Interviewer: The target is the lysozyme inhibitor LprI N-terminal domain-containing protein from Hyphomicrobiales.

Target sequence: MMRLKLAALALVAMAIATQADAASFDCSKARMPDEKAVCGHPGLSELDTQMAALWYSYKRFPFLMGANGVRWDDAHRFLADRRQCGANVACLRRVYQARISALKAGIRWGMQNYTRQ

Starting minibinder: SVEEVFDELEKLKKEAREIGKKYGKPEEVEALLSFADAFLEDNIGSVSAAQLKRFLEINLKIVINQ

The predicted pose of the binder on its target:
């Protein structure tokens, strides 16, 4: 009796532990190896959360044609780089960390050139 | 509640402005606070106080870690 109930609790705990939230996409719909790895590794899920918050801020600057194009090209390049990592956690970590650094630099640039108080 | 989220945002804004004064970057902090306002307004009813705090902490590192 007790052992069967502990097994059921362990299954629930394992299901909870394997469902990390990605902030930039729905983990219940993750199909590609890179997406599954981000959802399955809390360290990568945390990096995705940081990246999504910075992207939300960065996309709000009213960049004109050239700078707007570069901003979106960089976003597409990140997705391609992440895809090339597959499920490789070390590769994914490096790609996310580089993206976060680039987003921070982009926001600093936007604040220096586009915000007026 | 929605009231709790708005109250938490006002508390966080006071803390963020002190950081802006400390680092000599009050205008950058006001820009980041405007992004937090937009984030809350876009997600009213779905964003928690914890999520809003996390959003602002992530963005404030831009000022702190320069």
């Amino acid at each position: 009796m007790m052992r069967l109930k502990l097994a059921a609790l362990a299954l629930v705990a394992m299901a909870i532990a394997t469902q990390a939230d990605a902030a930039s996409f729905d983990c219940s719909k993750a199909r590609m190896p890179d997406e599954k790895a981000v959802c399955g590794h809390p360290g990568l899920s945390e990096l995705d959360t940081q990246m999504a918050a910075l992207w939300y801020s960065y996309k709000r600057f009213p960049f004109l044609m050239g700078a707007n194009g570069v901003r979106w090209d960089d976003a597409h390049r990140f997705l391609a780089d992440r895809r090339q990592c597959g499920a490789n956690v070390a590769c994914l970590r490096r790609v996310y960390q580089a993206r976060i650094s680039a987003l921070k630099a982009g926001i600093r640039w936007g604040m220096q050139n586009y915000t007026r108080q | 509640s929605v009231e709790e989220v708005f109250d938490e945002l006002e508390k966080l804004k006071k803390e963020a402005r002190e950081i802006g004064k400390k680092y000599g970057k009050p205008e950058e902090v006001e820009a980041l606070l405007s992004f937090a306002d937009a984030f809350l307004e876009d997600n009213i009813g779905s964003v928690s106080a914890a999520q809003l705090k996390r959003f602002l902490e992530i963005n404030l590192k831009i000022v702190i870690n320069q």

Designer: All structures here, and every verdict on whether a swap helps, harms or maintains binding, are computed rather than measured.

Interviewer: What happens with E28W and I62G together in the binder?

Designer: Predicted affinity is far lower. Binder E28 originally rests against target M111, and I62, on helix 3, against target L54, K104, I107 and R108. The mutant cannot be placed reliably. Glycine removes that packing and may loosen the helix, but the bulky tryptophan could also be responsible.

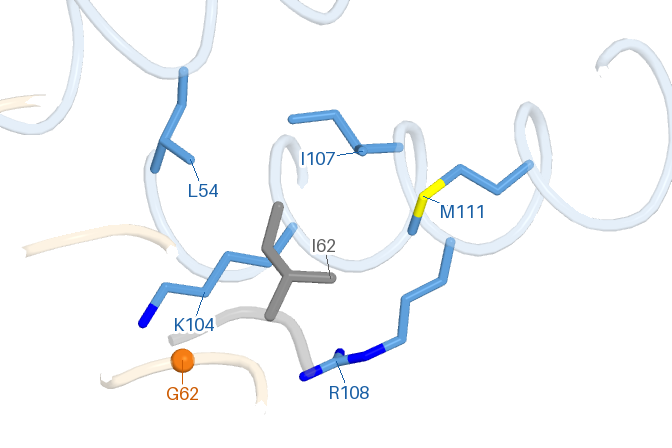
I62G overlaid on the parent's pose near L54, K104, I107 and R108, with the old side chain gray, the new one orange and target residues blue. These views use one predicted model apiece and draw its polar contacts as dashes; the description keeps to bonds found in a majority of the models.

Interviewer: What about F35H, on helix 2?

Designer: That mutant is expected to be a much weaker binder. The phenylalanine lies against target S57, R60 and F61, and with histidine no dependable complex emerges. A smaller, more polar ring probably covers that patch poorly.

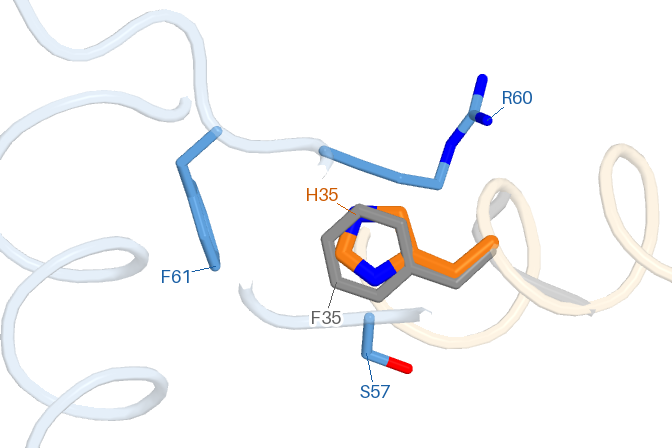
F35H overlaid on the parent's pose, beside target S57, R60 and F61.

Interviewer: And R54H, on helix 3?

Designer: It is expected to reduce affinity sharply. Binder R54 forms a salt bridge with target E46. The mutant's placement is uncertain, but histidine is shorter and mostly uncharged, so it is unlikely to preserve that pairing.

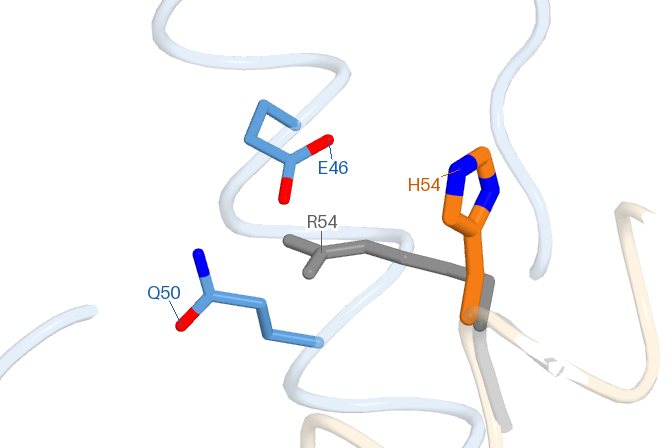
R54H superimposed on the parent's pose, near target E46 and Q50.

Interviewer: How does A38W fare?

Designer: Its predicted affinity is much lower. Binder A38, on helix 2, touches target R60 and hydrogen-bonds through its backbone to target Y56. Such a close approach may leave no room for tryptophan, though there is no trustworthy mutant structure to show a clash.

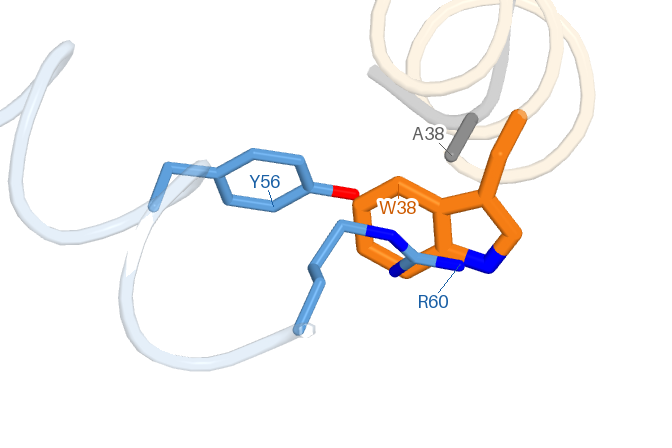
A38W overlaid on the parent's pose, with target Y56 and R60.

Interviewer: Suppose F35Y and R54Y come together.

Designer: We expect a far weaker binder, and its position is unresolved. One swap adds a hydroxyl to the ring facing target S57, R60 and F61, while the other removes the charge paired with target E46. Either or both could matter.

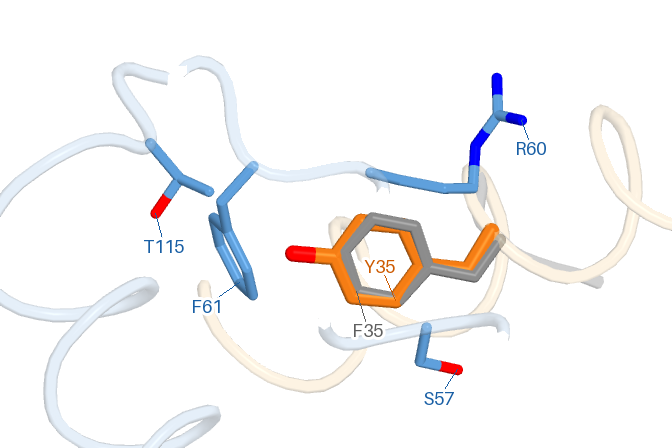
F35Y set on the parent's pose, among target S57, R60, F61 and T115.

Interviewer: What do F35G and I62P do as a pair?

Designer: They are expected to reduce affinity greatly, leaving no clear binding arrangement. Glycine strips away the ring that meets target F61. Proline replaces the isoleucine lying against target I107 and tends to disrupt helices. Their effects cannot be separated here.

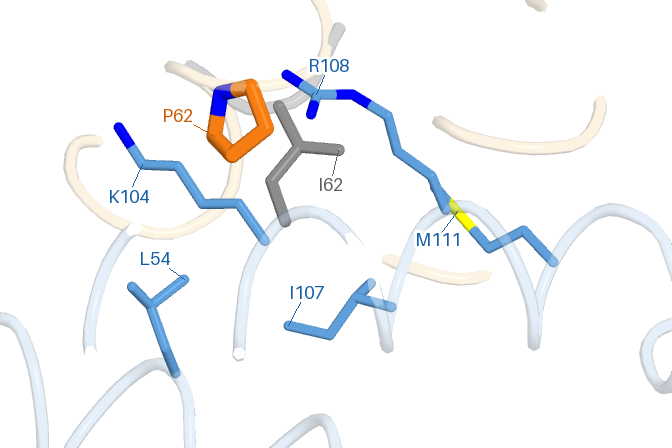
I62P overlaid on the parent's pose, near target L54, K104, I107 and R108.

Interviewer: And I62V alone?

Designer: Predicted affinity is higher, so this becomes the parent sequence for subsequent swaps. Valine keeps the contacts with target K104, I107 and R108 but gives up target L54. Elsewhere, binder N59 gains a hydrogen bond to the backbone of target A53, and binder A31 loses its contact with target M111. Trimming one carbon may let helix 3 settle more comfortably while retaining a branched, nonpolar side chain.

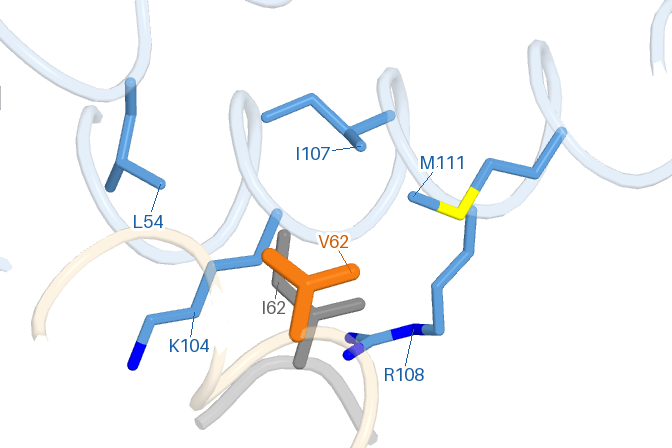
I62V with target L54, K104, I107, R108 and M111.

Interviewer: What does N59S do?

Designer: It gives a much lower predicted affinity. The asparagine, on helix 3, hydrogen-bonds to target S57 and the backbone of target A53. Serine is also polar, but probably too short to bridge those partners. The mutant's own contacts cannot be read with confidence.

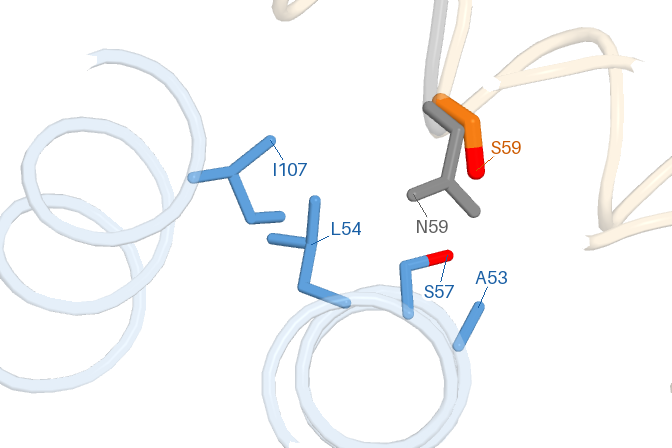
N59S superimposed on the parent's pose, beside target A53, L54, S57 and I107.

Interviewer: How about N59M?

Designer: This too is expected to be a much weaker binder. Methionine nestles against target L54, S57 and I107, but the asparagine's hydrogen bonds disappear, as does binder V62's packing against target K104. Together with serine, it suggests that this site needs both reach and hydrogen bonding.

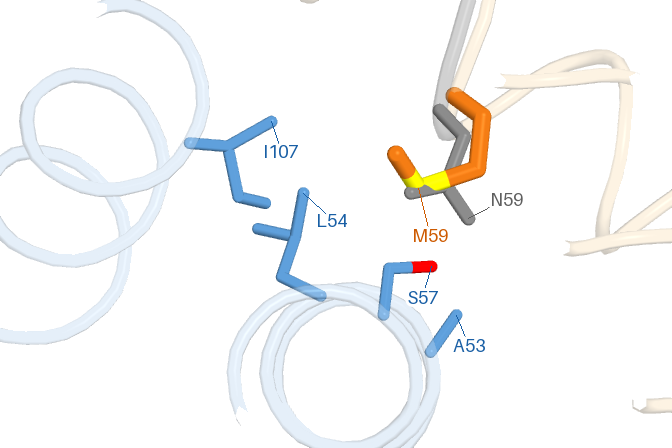
N59M with target A53, L54, S57 and I107.

Interviewer: What about its neighbour, with I58R?

Designer: Predicted affinity is far lower. Binder I58 sits against target T49, Q50, A53 and L54, whereas the arginine mutant finds no convincing fit. A long, charged side chain probably suits this snug site badly, since burying a charge is costly.

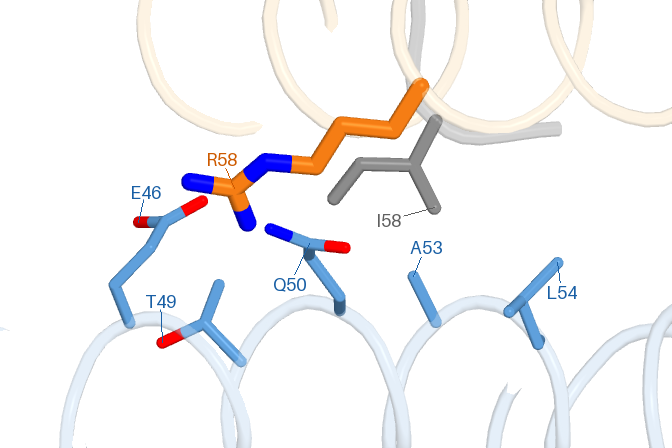
I58R overlaid on the parent's pose, near target T49, Q50, A53 and L54.

Interviewer: Back on helix 2, what comes of L32M?

Designer: Predicted affinity is essentially unchanged, and the parent sequence keeps leucine. That leucine presses against target M111, which the new methionine only grazes. Binder A31 regains its contact with M111, perhaps compensating.

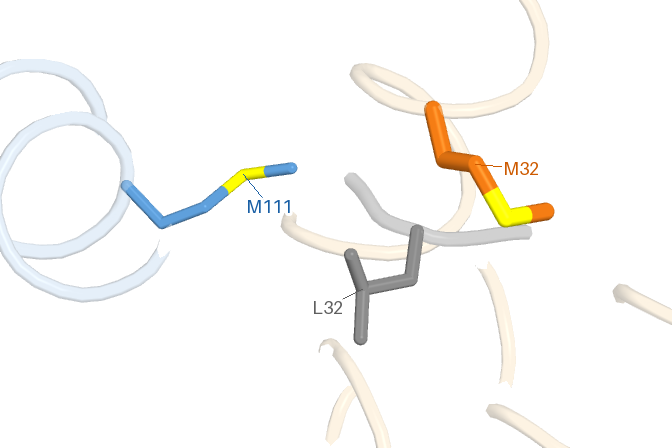
L32M beside target M111.

Interviewer: And L32F?

Designer: That swap is expected to reduce affinity substantially. Phenylalanine keeps leucine's contact with target M111 and also reaches target S57 and I107, so the contacts alone don't explain the result. Accommodating the rigid ring might strain the surrounding fit.

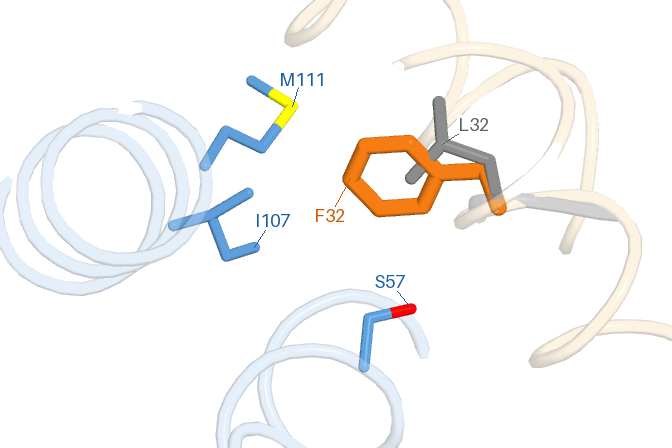
L32F near target S57, I107 and M111, with the parent overlaid on the mutant's pose.

Interviewer: What happens with E27L plus N65Y?

Designer: Predicted affinity is lower, so neither is kept. Binder E27, on helix 2, brushes target T115, R116 and Q117, while leucine makes no lasting contact. In the binder's terminal loop, N65 only skims target R108, while tyrosine forms a backbone-mediated hydrogen bond with it. Binder A31 also regains target M111. Those gains don't account for the decline, and neither swap can be blamed individually.

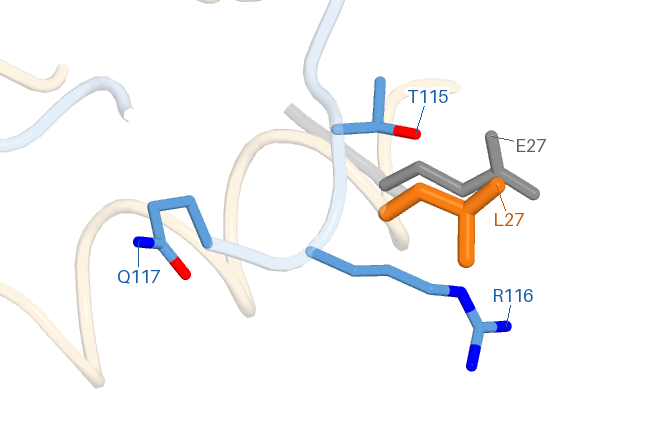
E27L with target T115, R116 and Q117.

Interviewer: How does K61D, on helix 3, compare?

Designer: It is expected to enhance affinity, and it joins I62V in the parent sequence. Both lysine and aspartate make only glancing contact with target K104, but replacing a positive charge with a negative one plausibly turns repulsion into attraction. Meanwhile, binder A31 takes over from binder L32 in packing against target M111.

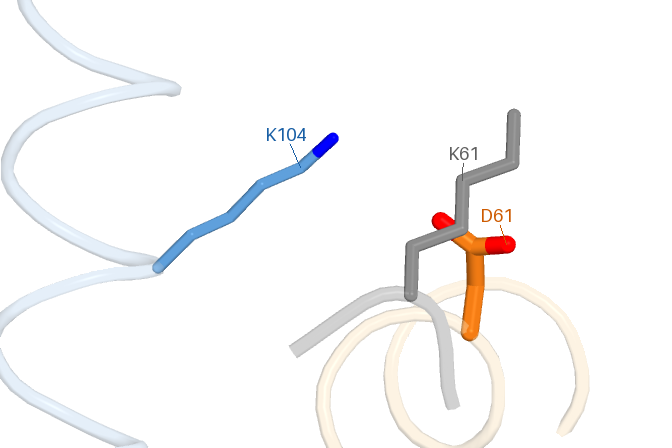
K61D beside target K104.

Interviewer: What about F6K with L32I?

Designer: This mutant is expected to be a stronger binder, and both swaps enter the parent sequence. Binder L32 had only light contact with target S57 and M111, whereas isoleucine rests against M111. Binder V63 now meets M111 too, as A31 leaves it, and binder A38 gains packing against target Y56. Position 6, on helix 1, has no persistent target contact with either side chain. Isoleucine's shape may fit better, but an indirect contribution from lysine cannot be excluded.

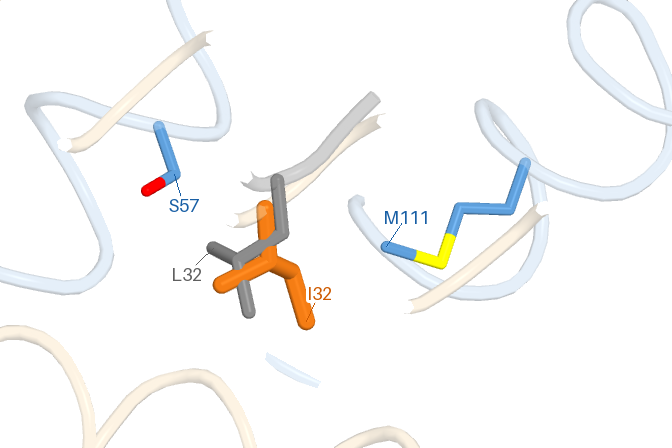
L32I with target S57 and M111.

Interviewer: And V62R?

Designer: Predicted affinity is much lower, so valine stays. It lies against target K104, I107 and R108, with a backbone-mediated hydrogen bond to R108. The mutant has no reliable placement, but arginine would bring bulk and positive charge beside two positive target residues, probably an unfavorable combination.

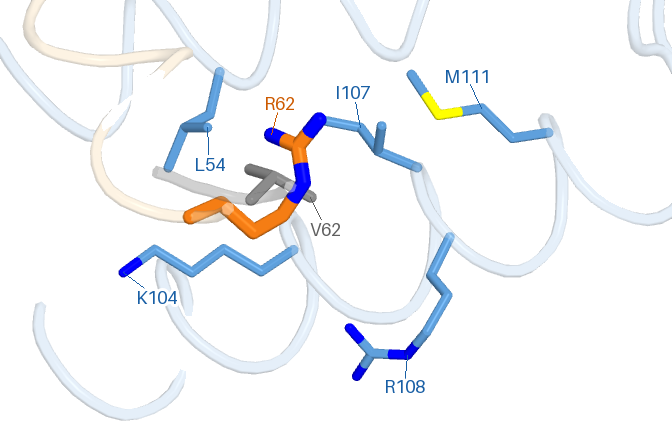
V62R among target L54, K104, I107, R108 and M111.

Interviewer: Which design ranks highest overall?

Designer: The one carrying F6K, L32I, K61D and I62V. Its predicted affinity is far higher than the starting design's, and its interface is modelled with confidence, including a salt bridge from binder D61 to target K104.

Its sequence: SVEEVKDELEKLKKEAREIGKKYGKPEEVEAILSFADAFLEDNIGSVSAAQLKRFLEINLDVVINQ

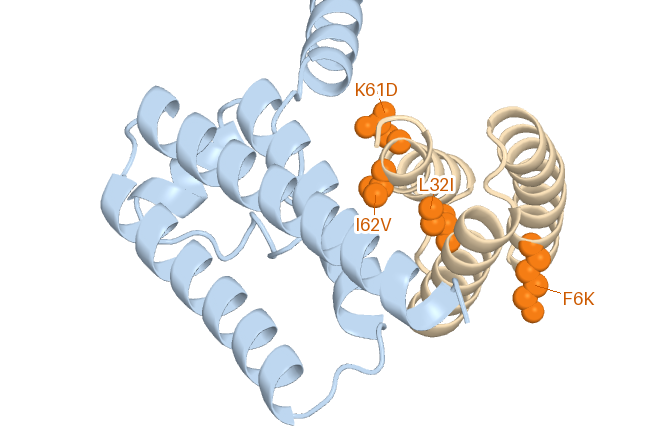
The whole final complex, with the target pale blue, the binder pale orange and side chains that differ from the start as orange spheres.

Interviewer: So what does this target want from a binder?

Designer: The predictions favor closely fitted nonpolar side chains on helices 2 and 3, supported by well-placed polar groups. On helix 2, that means phenylalanine at 35 against target S57, R60 and F61, and a small residue at 38 beside target Y56. Binder F39 and D42 also engage Y56, though neither was varied. Position 32, facing target M111, suits a nonaromatic, hydrophobic side chain, with isoleucine's advantage seen only alongside F6K.

On helix 3, they favor arginine at 54 for target E46, isoleucine at 58 for the patch around target A53, and asparagine at 59 for hydrogen bonds to target A53 and S57. Aspartate at 61 complements target K104, and a compact valine at 62 fits against target K104, I107 and R108.

They argue against large rings at binder positions 32 and 38, histidine at 35 or 54, arginine at 58 or 62, and serine or methionine at 59. Extra contact is no guarantee either: L32F reaches more of the target, yet its predicted affinity is far lower.